# Reshaping a nanobody against a phosphotransferase IIB subunit

The target is the lactose/cellobiose-specific IIB subunit of the Streptobacillus phosphotransferase system.

Target sequence: MKVLAVCGSGTGTSMILKTTMKKIVDKGIKIEIDTCTIDELSKKIEGVDIVVCSDKLAPKVDAKDKKLISVKNILDDVEVLEKLNETGLI

Starting nanobody, numbered sequentially along the chain: EVQLVESGGGVVQPGGSLRLSCAASGFTLPILMSYWYRQAAGIERELIASISNRGVTYYVDSVKGRFTISRDNSENTMYLQMNSLRAEDTGLYYCAKVTENDDPDDEDDEYKIYWGQGTLVTVSS

Co-folded model of the target and the binder:
């Protein structure tokens, strides 16, 4: 299972998202979490199962045929877990 | 100008202890979350511990019970107390802090993360 966290610039907010997901994901599940900026998305989206971003960025994110989840507060462990579970992929 | 400066790294034998400090200056917005990350050679940096603005702590399993994150009452200095150190704890330790993003030119990101330069910890017999 590969998850891609997307931010608007640099690795700032995508790293926050990755960190939040690492806190709540069972270490026994084979989940790979990578980060990118919106500009890198088209190059990195191949092979990804889930794309994750903030609600603010979501209108600019073209997830193509991948599952897209967005969260209101990327620091909120509970919200992020709920959104990931809603995909049915974890 | 925002600055984060780590200190307290060094060489220590297995079973030893070190206390890392992260001195923060120049923040004009409240700090919402603080992290310690560790980067071993050839590996991307990994989360070790965090503390929220309300004092809620988190530790990864590999350090739980051995490491303690804390901060002083001023919230200008954060600490990582590292006990029972192991060879696999060797690496460059970074502190990081998150604030709201108040840059009017950045319409995409609600938060901003700041990084220190890192302090080296070597656990070697």
């Amino acid at each position: 299972m590969k998850v891609l966290a997307v931010c608007g610039s640099g690795t700032g907010t995508s790293m926050i998202l990755k960190t939040t997901m690492k806190k709540i994901v069972d270490k026994g599940i084979k989940i790979e979490i990578d980060t990118c900026t919106i500009d890198e998305l088209s190059k990195k989206i191949e092979g990804v199962d889930i794309v994750v971003c903030s609600d603010k960025l979501a209108p600019k994110v073209d997830a193509k045929d991948k599952k897209l989840i967005s969260v209101k507060n990327i620091l909120d462990d509970v919200e992020v877990l709920e959104k990931l579970n809603e995909t049915g992929l974890i | 100008e925002v600055q984060l400066v780590e200190s307290g790294g060094g060489v220590v034998q297995p079973g030893g202890s070190l206390r890392l400090s992260c001195a923060a200056s120049g923040f004009t917005l409240p700090i919402l979350m603080s992290y310690w990350y560790r980067q071993a050679a050839g590996i991307e940096r990994e989360l070790i511990a965090s503390i929220s603005n309300r004092g809620v702590t988190y530790y990864v399993d590999s350090v739980k019970g051995r490491f303690t994150i804390s901060r002083d009452n001023s919230e200008n200095t954060m600490y990582l107390q590292m006990n029972s150190l192991r060879a696999e704890d060797t690496g460059l330790y970074y502190c990081a802090k998150v604030t709201e993003n108040d840059d009017p030119d950045d319409e995409d990101d609600e938060y901003k993360i700041y990084w220190g330069q890192g302090t080296l910890v070597t656990v070697s017999s």

All structures and binding outcomes here are computed, not measured.

## CDR2 and the acidic stretch of CDR3

What happens with Y58F in CDR2 and V98A and E107P in CDR3?

Prediction: Binding is predicted to weaken, so the starting nanobody remains the reference, the best design so far and the basis for the next. F58 still rests on target K23, but the small A98 gives up valine's packing against target I16 and L75, a plausible cost. Position 107 stays peripheral.

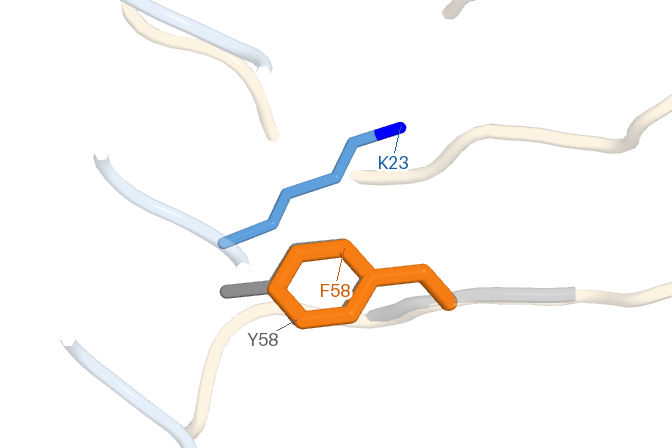
Y58F beside target K23, with the old binder laid onto the new pose; old side chains are gray, new ones orange and target residues blue. The close-ups each come from a single predicted structure, whose polar contacts are dashed; a bond that most other predictions lack is treated as absent in the text.

How do the CDR3 substitutions E107Q, D109L and E110T fare?

Prediction: They bring a predicted loss. Leucine cannot reproduce D109's hydrogen bonds to target G8, S9 and T13, and T110 loses the bond to target S54. A new backbone hydrogen bond from Q107 to target K60 apparently does not compensate.

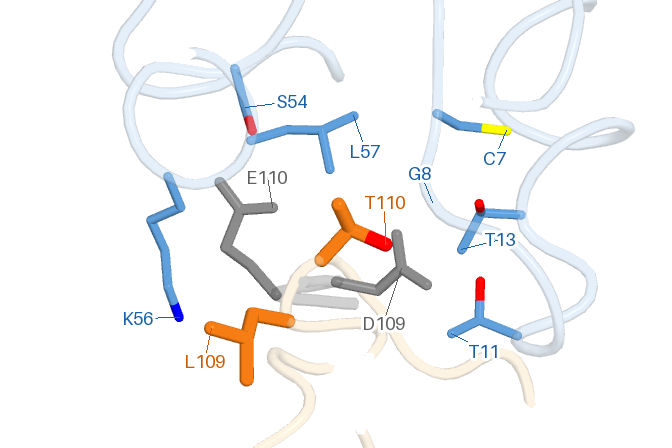
D109L and E110T near target G8, T13, S54 and K56.

What about Y58W with V98I and Y111I in CDR3?

Prediction: This design is predicted to bind worse. W58 and I98 keep their predecessors' partners. I111 lies against target T13 and I74 but loses tyrosine's contact with L75 and hydrogen bond to N73, which may contribute.

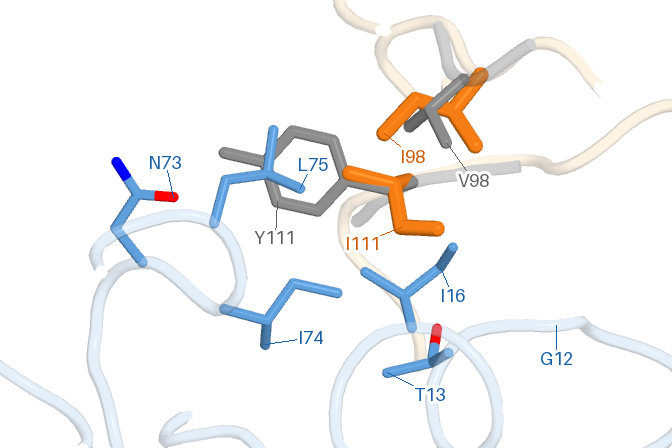
Y111I and V98I among target I16, N73, I74 and L75.

What follows from Y35W in CDR1 with E107Q and D108E in CDR3?

Prediction: Predicted binding is weaker. W35 adds contact with target I16, while Q107 only grazes the surface. E108 keeps the salt bridge to target K60 but loses aspartate's packing, and binder D109 loses its bond to target G8, suggesting a less well seated loop.

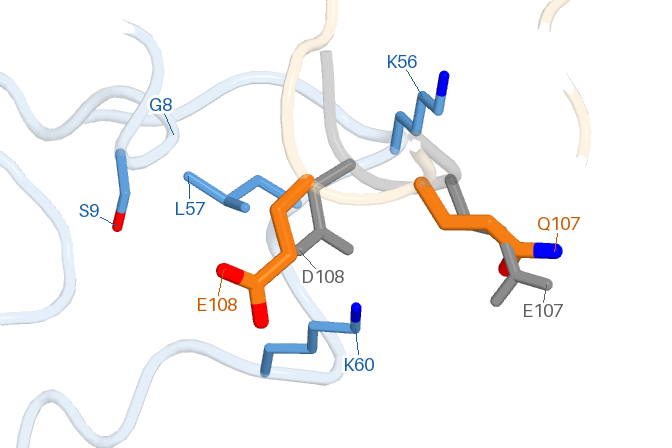
D108E and E107Q near target G8, L57 and K60.

What do Y58M, D108F and D109N do together?

Prediction: They are predicted to diminish binding sharply. No reliable pose emerges, so contacts cannot explain the result. Removing two negative charges that served target K60 and the loop around target G8 is one possible cause.

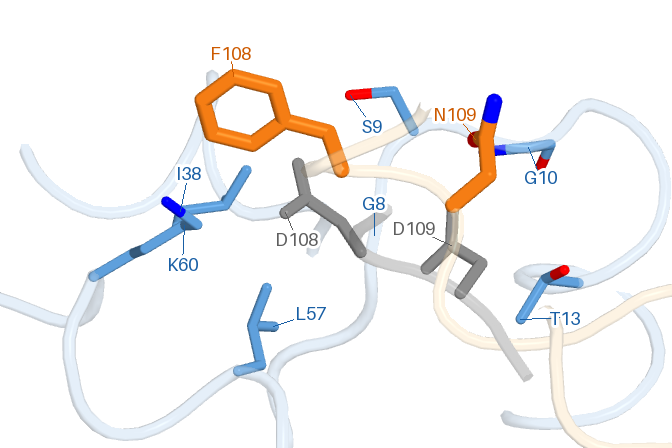
D109N and D108F with target G8, S9, T13 and K60.

What does D108N do alone?

Prediction: Predicted binding is essentially unchanged, and the reference keeps D108. Asparagine preserves packing against target G8 and L57 and replaces the salt bridge to K60 with a hydrogen bond. The charge at this position therefore seems dispensable.

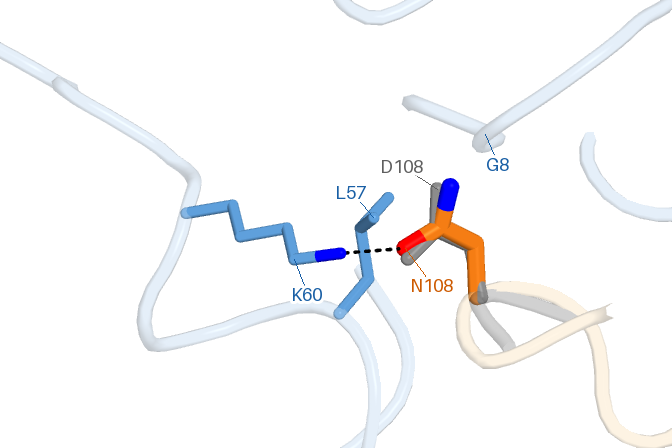
D108N beside target G8, L57 and K60.

How does S50W in CDR2 combine with E107W and D108L?

Prediction: The combination is predicted to weaken binding. W50 trades a hydrogen bond to target K23 for contact with T19, W107 covers target K56, L57 and K60, and L108 cannot keep the salt bridge. The pose shifts, breaking polar links from framework Y37 and E44 to target T19 and K18, so the added bulk may fit poorly.

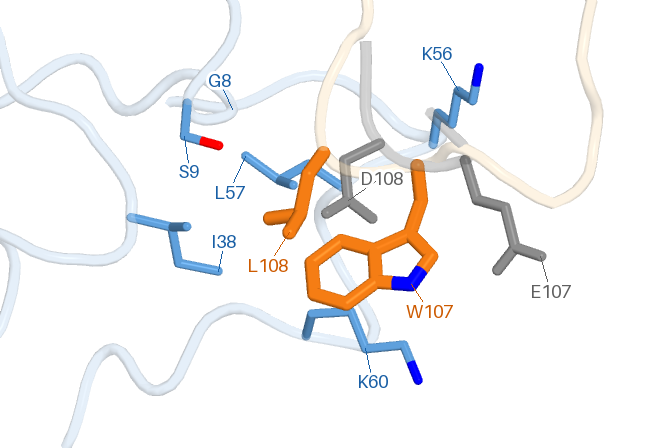
D108L and E107W near target S9, K56, L57 and K60.

## The target's glycine-rich loop and adjoining helix

What is the effect of I113L in CDR3?

Prediction: It is predicted to boost binding, and this design becomes the reference. Leucine keeps isoleucine's contacts with target G12 and I16, adds M15, and forms a backbone-to-backbone hydrogen bond with T11. Moving the side-chain branch one carbon outward may let the main chain settle closer to the target loop.

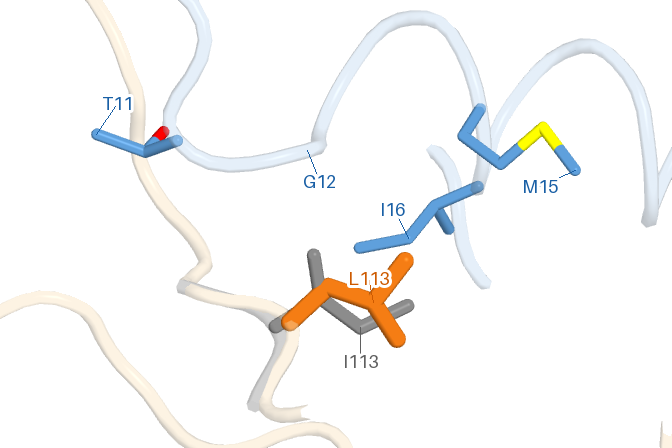
I113L with target T11, G12, M15 and I16.

What comes of adding S50D in CDR2 and D102E and D108E in CDR3?

Prediction: The result is a predicted gain, and all three enter the reference. Where S50 now only brushes target K23, D50 forms a salt bridge with it. E108 leaves target K60 for T11 and K56, and binder P104 and D105 also engage that K56. Position 102 has no lasting contact either way. The new charge pair and the rearranged loop could each contribute.

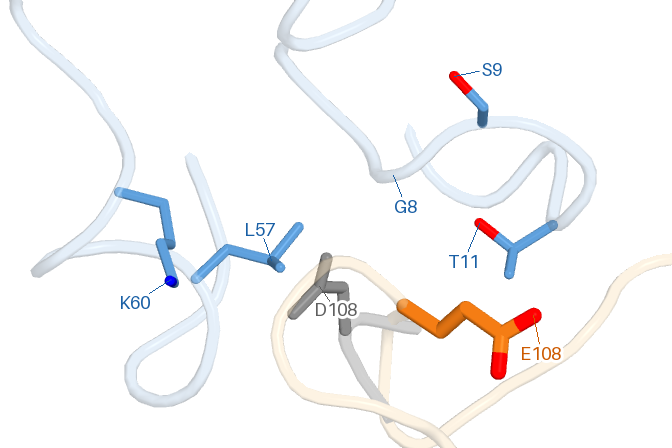
D108E amid target G8, S9, T11, L57 and K60.

What if D50S accompanies Y58F and L113V?

Prediction: Predicted binding is weaker. S50 offers target K23 a hydrogen bond in place of the salt bridge, while F58 stays against that lysine. The shorter V113 keeps the backbone bond to target T11 but touches T13 instead of M15. Both the lost charge and the reduced reach may matter.

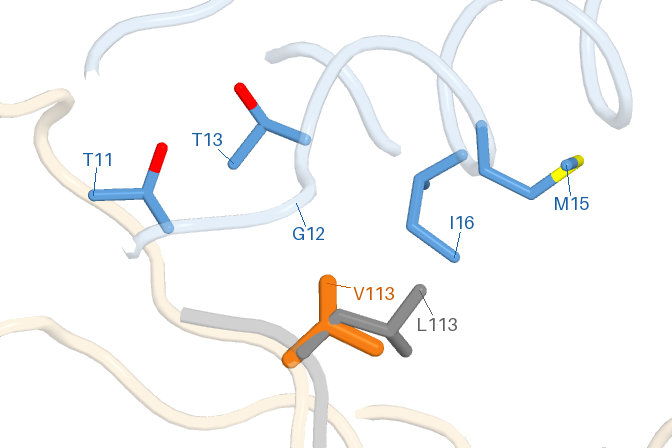
L113V near target T11, T13, M15 and I16.

Where do Y35S, Y58W and the CDR3 substitution D105N lead?

Prediction: They lead to a large predicted loss. S35 gives up tyrosine's light contacts with target I16, T19 and L75, and N105 loses the backbone bond to target K56. W58 remains on target K23, but the pose shifts, perhaps because the replaced residues help orient the nanobody.

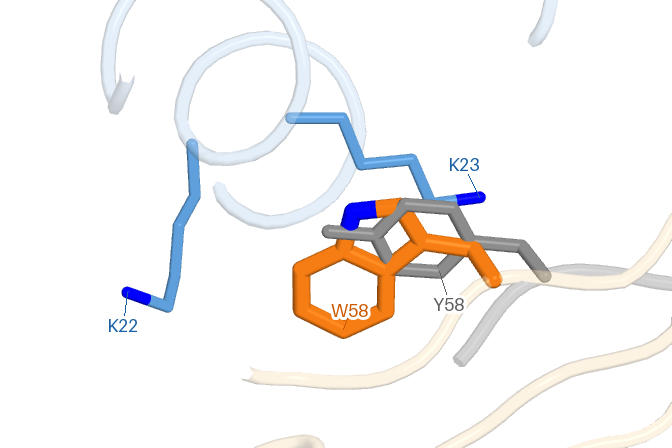
Y58W beside target K22 and K23.

What does Y58K do by itself?

Prediction: It is predicted to diminish binding. K58 forms a salt bridge with target D77 but abandons target K23. An aromatic ring lying along that lysine's hydrocarbon stem seems worth more than the new charge pair.

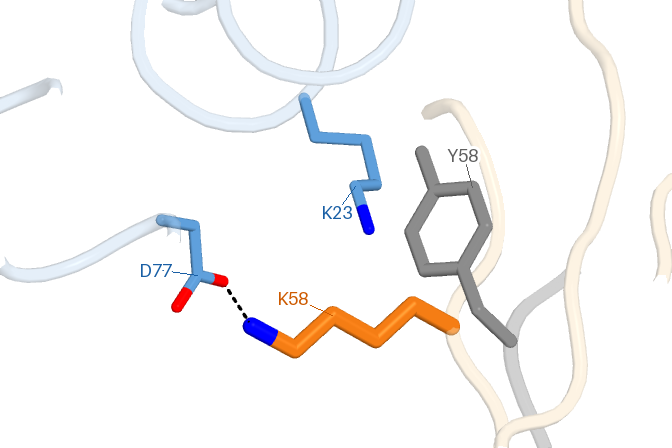
Y58K with target K23 and D77.

## CDR3 around target K56 and I74

How does the reference respond to E110D?

Prediction: Predicted binding holds about level, so E110 stays. Aspartate forms a salt bridge with target K56 where glutamate simply leans on it. Binder P104 and D105 lose their contacts with the same lysine, so the changes may cancel.

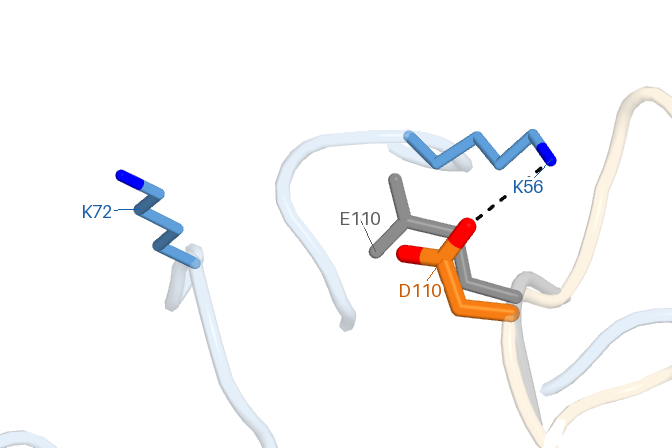
E110D near target K56 and K72.

What happens when Y58Q joins E108N and D109Y?

Prediction: The design is predicted to bind far worse. Q58 still contacts target K23, and N108 moves to target G8. In the reference, D109 hydrogen-bonds to target T11, T13, S54 and the G8 backbone, whereas Y109 merely skims target K56. Losing this network is the likeliest cause, since a compact carboxylate suits clustered hydrogen-bond donors.

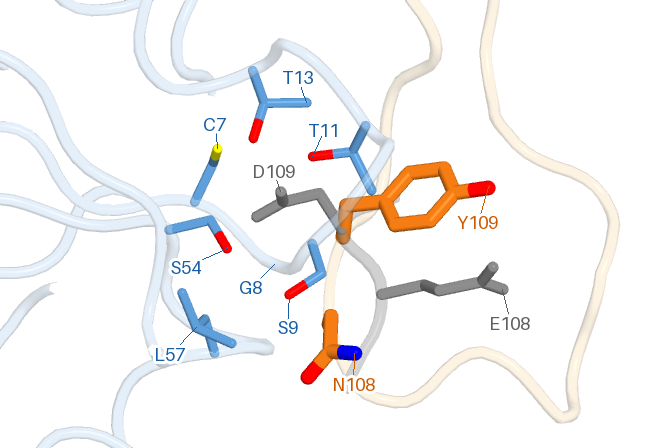
D109Y and E108N around target G8, T11, T13 and S54.

What about Y35F with Y111I and K112S in CDR3?

Prediction: Predicted binding is much weaker. F35 sits against target I16 and T19, I111 loses target N73 and L75 while gaining I16, and S112 drops lysine's faint contacts with the glycine-rich loop. A salt bridge between binder D61 and target K27 also disappears. These contacts do not clearly explain so large a loss.

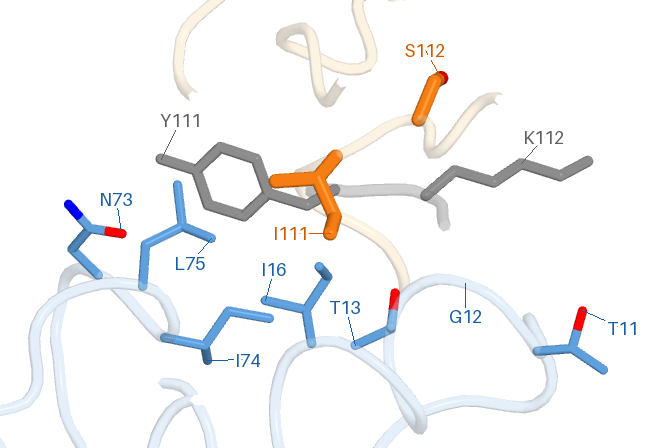
Y111I and K112S near target T11, I16, N73 and I74.

How do V98L, E107D and Y111N fare?

Prediction: Together they are predicted to strengthen binding, and all are carried forward. L98 keeps valine's partners, target I16 and L75, and binder Y35 now also presses on that I16. D107 remains peripheral. N111 retains target I74 but loses N73 and L75. Leucine may fill the hydrophobic patch more fully, though no substitution is isolated and the contacts alone do not account for the gain.

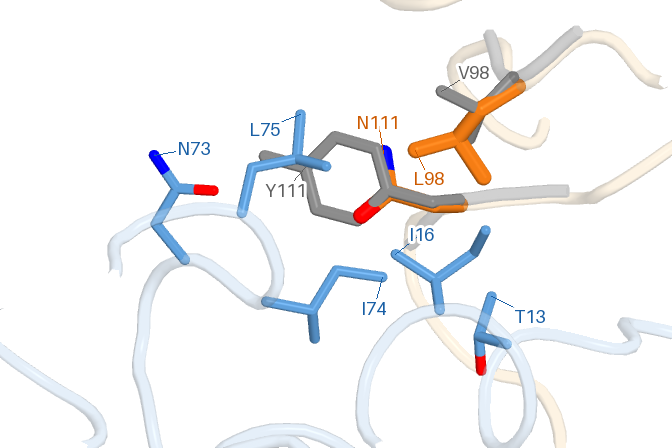
Y111N and V98L among target I16, N73, I74 and L75.

## The whole interface

This last design is the best overall and is predicted to bind far better than the start. It carries S50D, V98L, D102E, E107D, D108E, Y111N and I113L.

Final sequence: EVQLVESGGGVVQPGGSLRLSCAASGFTLPILMSYWYRQAAGIERELIADISNRGVTYYVDSVKGRFTISRDNSENTMYLQMNSLRAEDTGLYYCAKLTENEDPDDDEDENKLYWGQGTLVTVSS

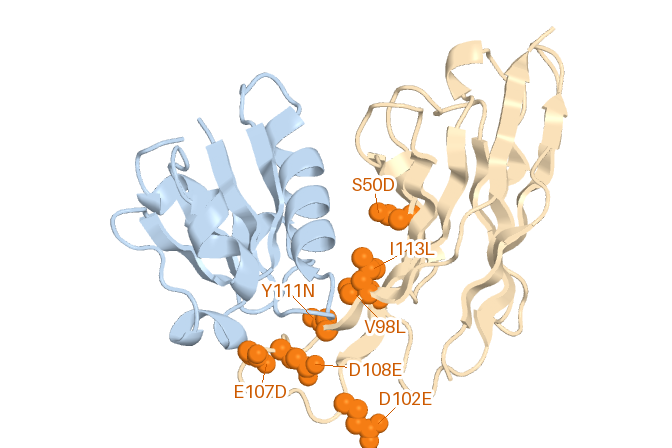
The final complex, with the target pale blue, the binder pale orange and side chains that differ from the start as orange spheres.

The predictions favor a binder that pairs a polar anchor with hydrophobic packing. Binder D109 supplies the anchor, a small acid among the target loop's hydroxyl and backbone groups; every design replacing it fares worse, though always with other substitutions present. Leucine at 113, against target G12, M15 and I16, is the only gain shown in isolation. Leucine at 98 covers target I16 and L75.

Along the target helix, the predictions favor an acid at binder position 50 and tyrosine at 58, both meeting target K23. Binder Y35 and the untested framework residues Y37, E44, L47 and W115 complete this face. Binder positions 108 and 110 accept conservative polar substitutions, and 111 need not be aromatic.

The predictions argue against lysine at 58 and, less directly, against replacing D109, shrinking 98 or 113, putting isoleucine at 111, or crowding 50, 107 and 108 with bulky hydrophobic side chains.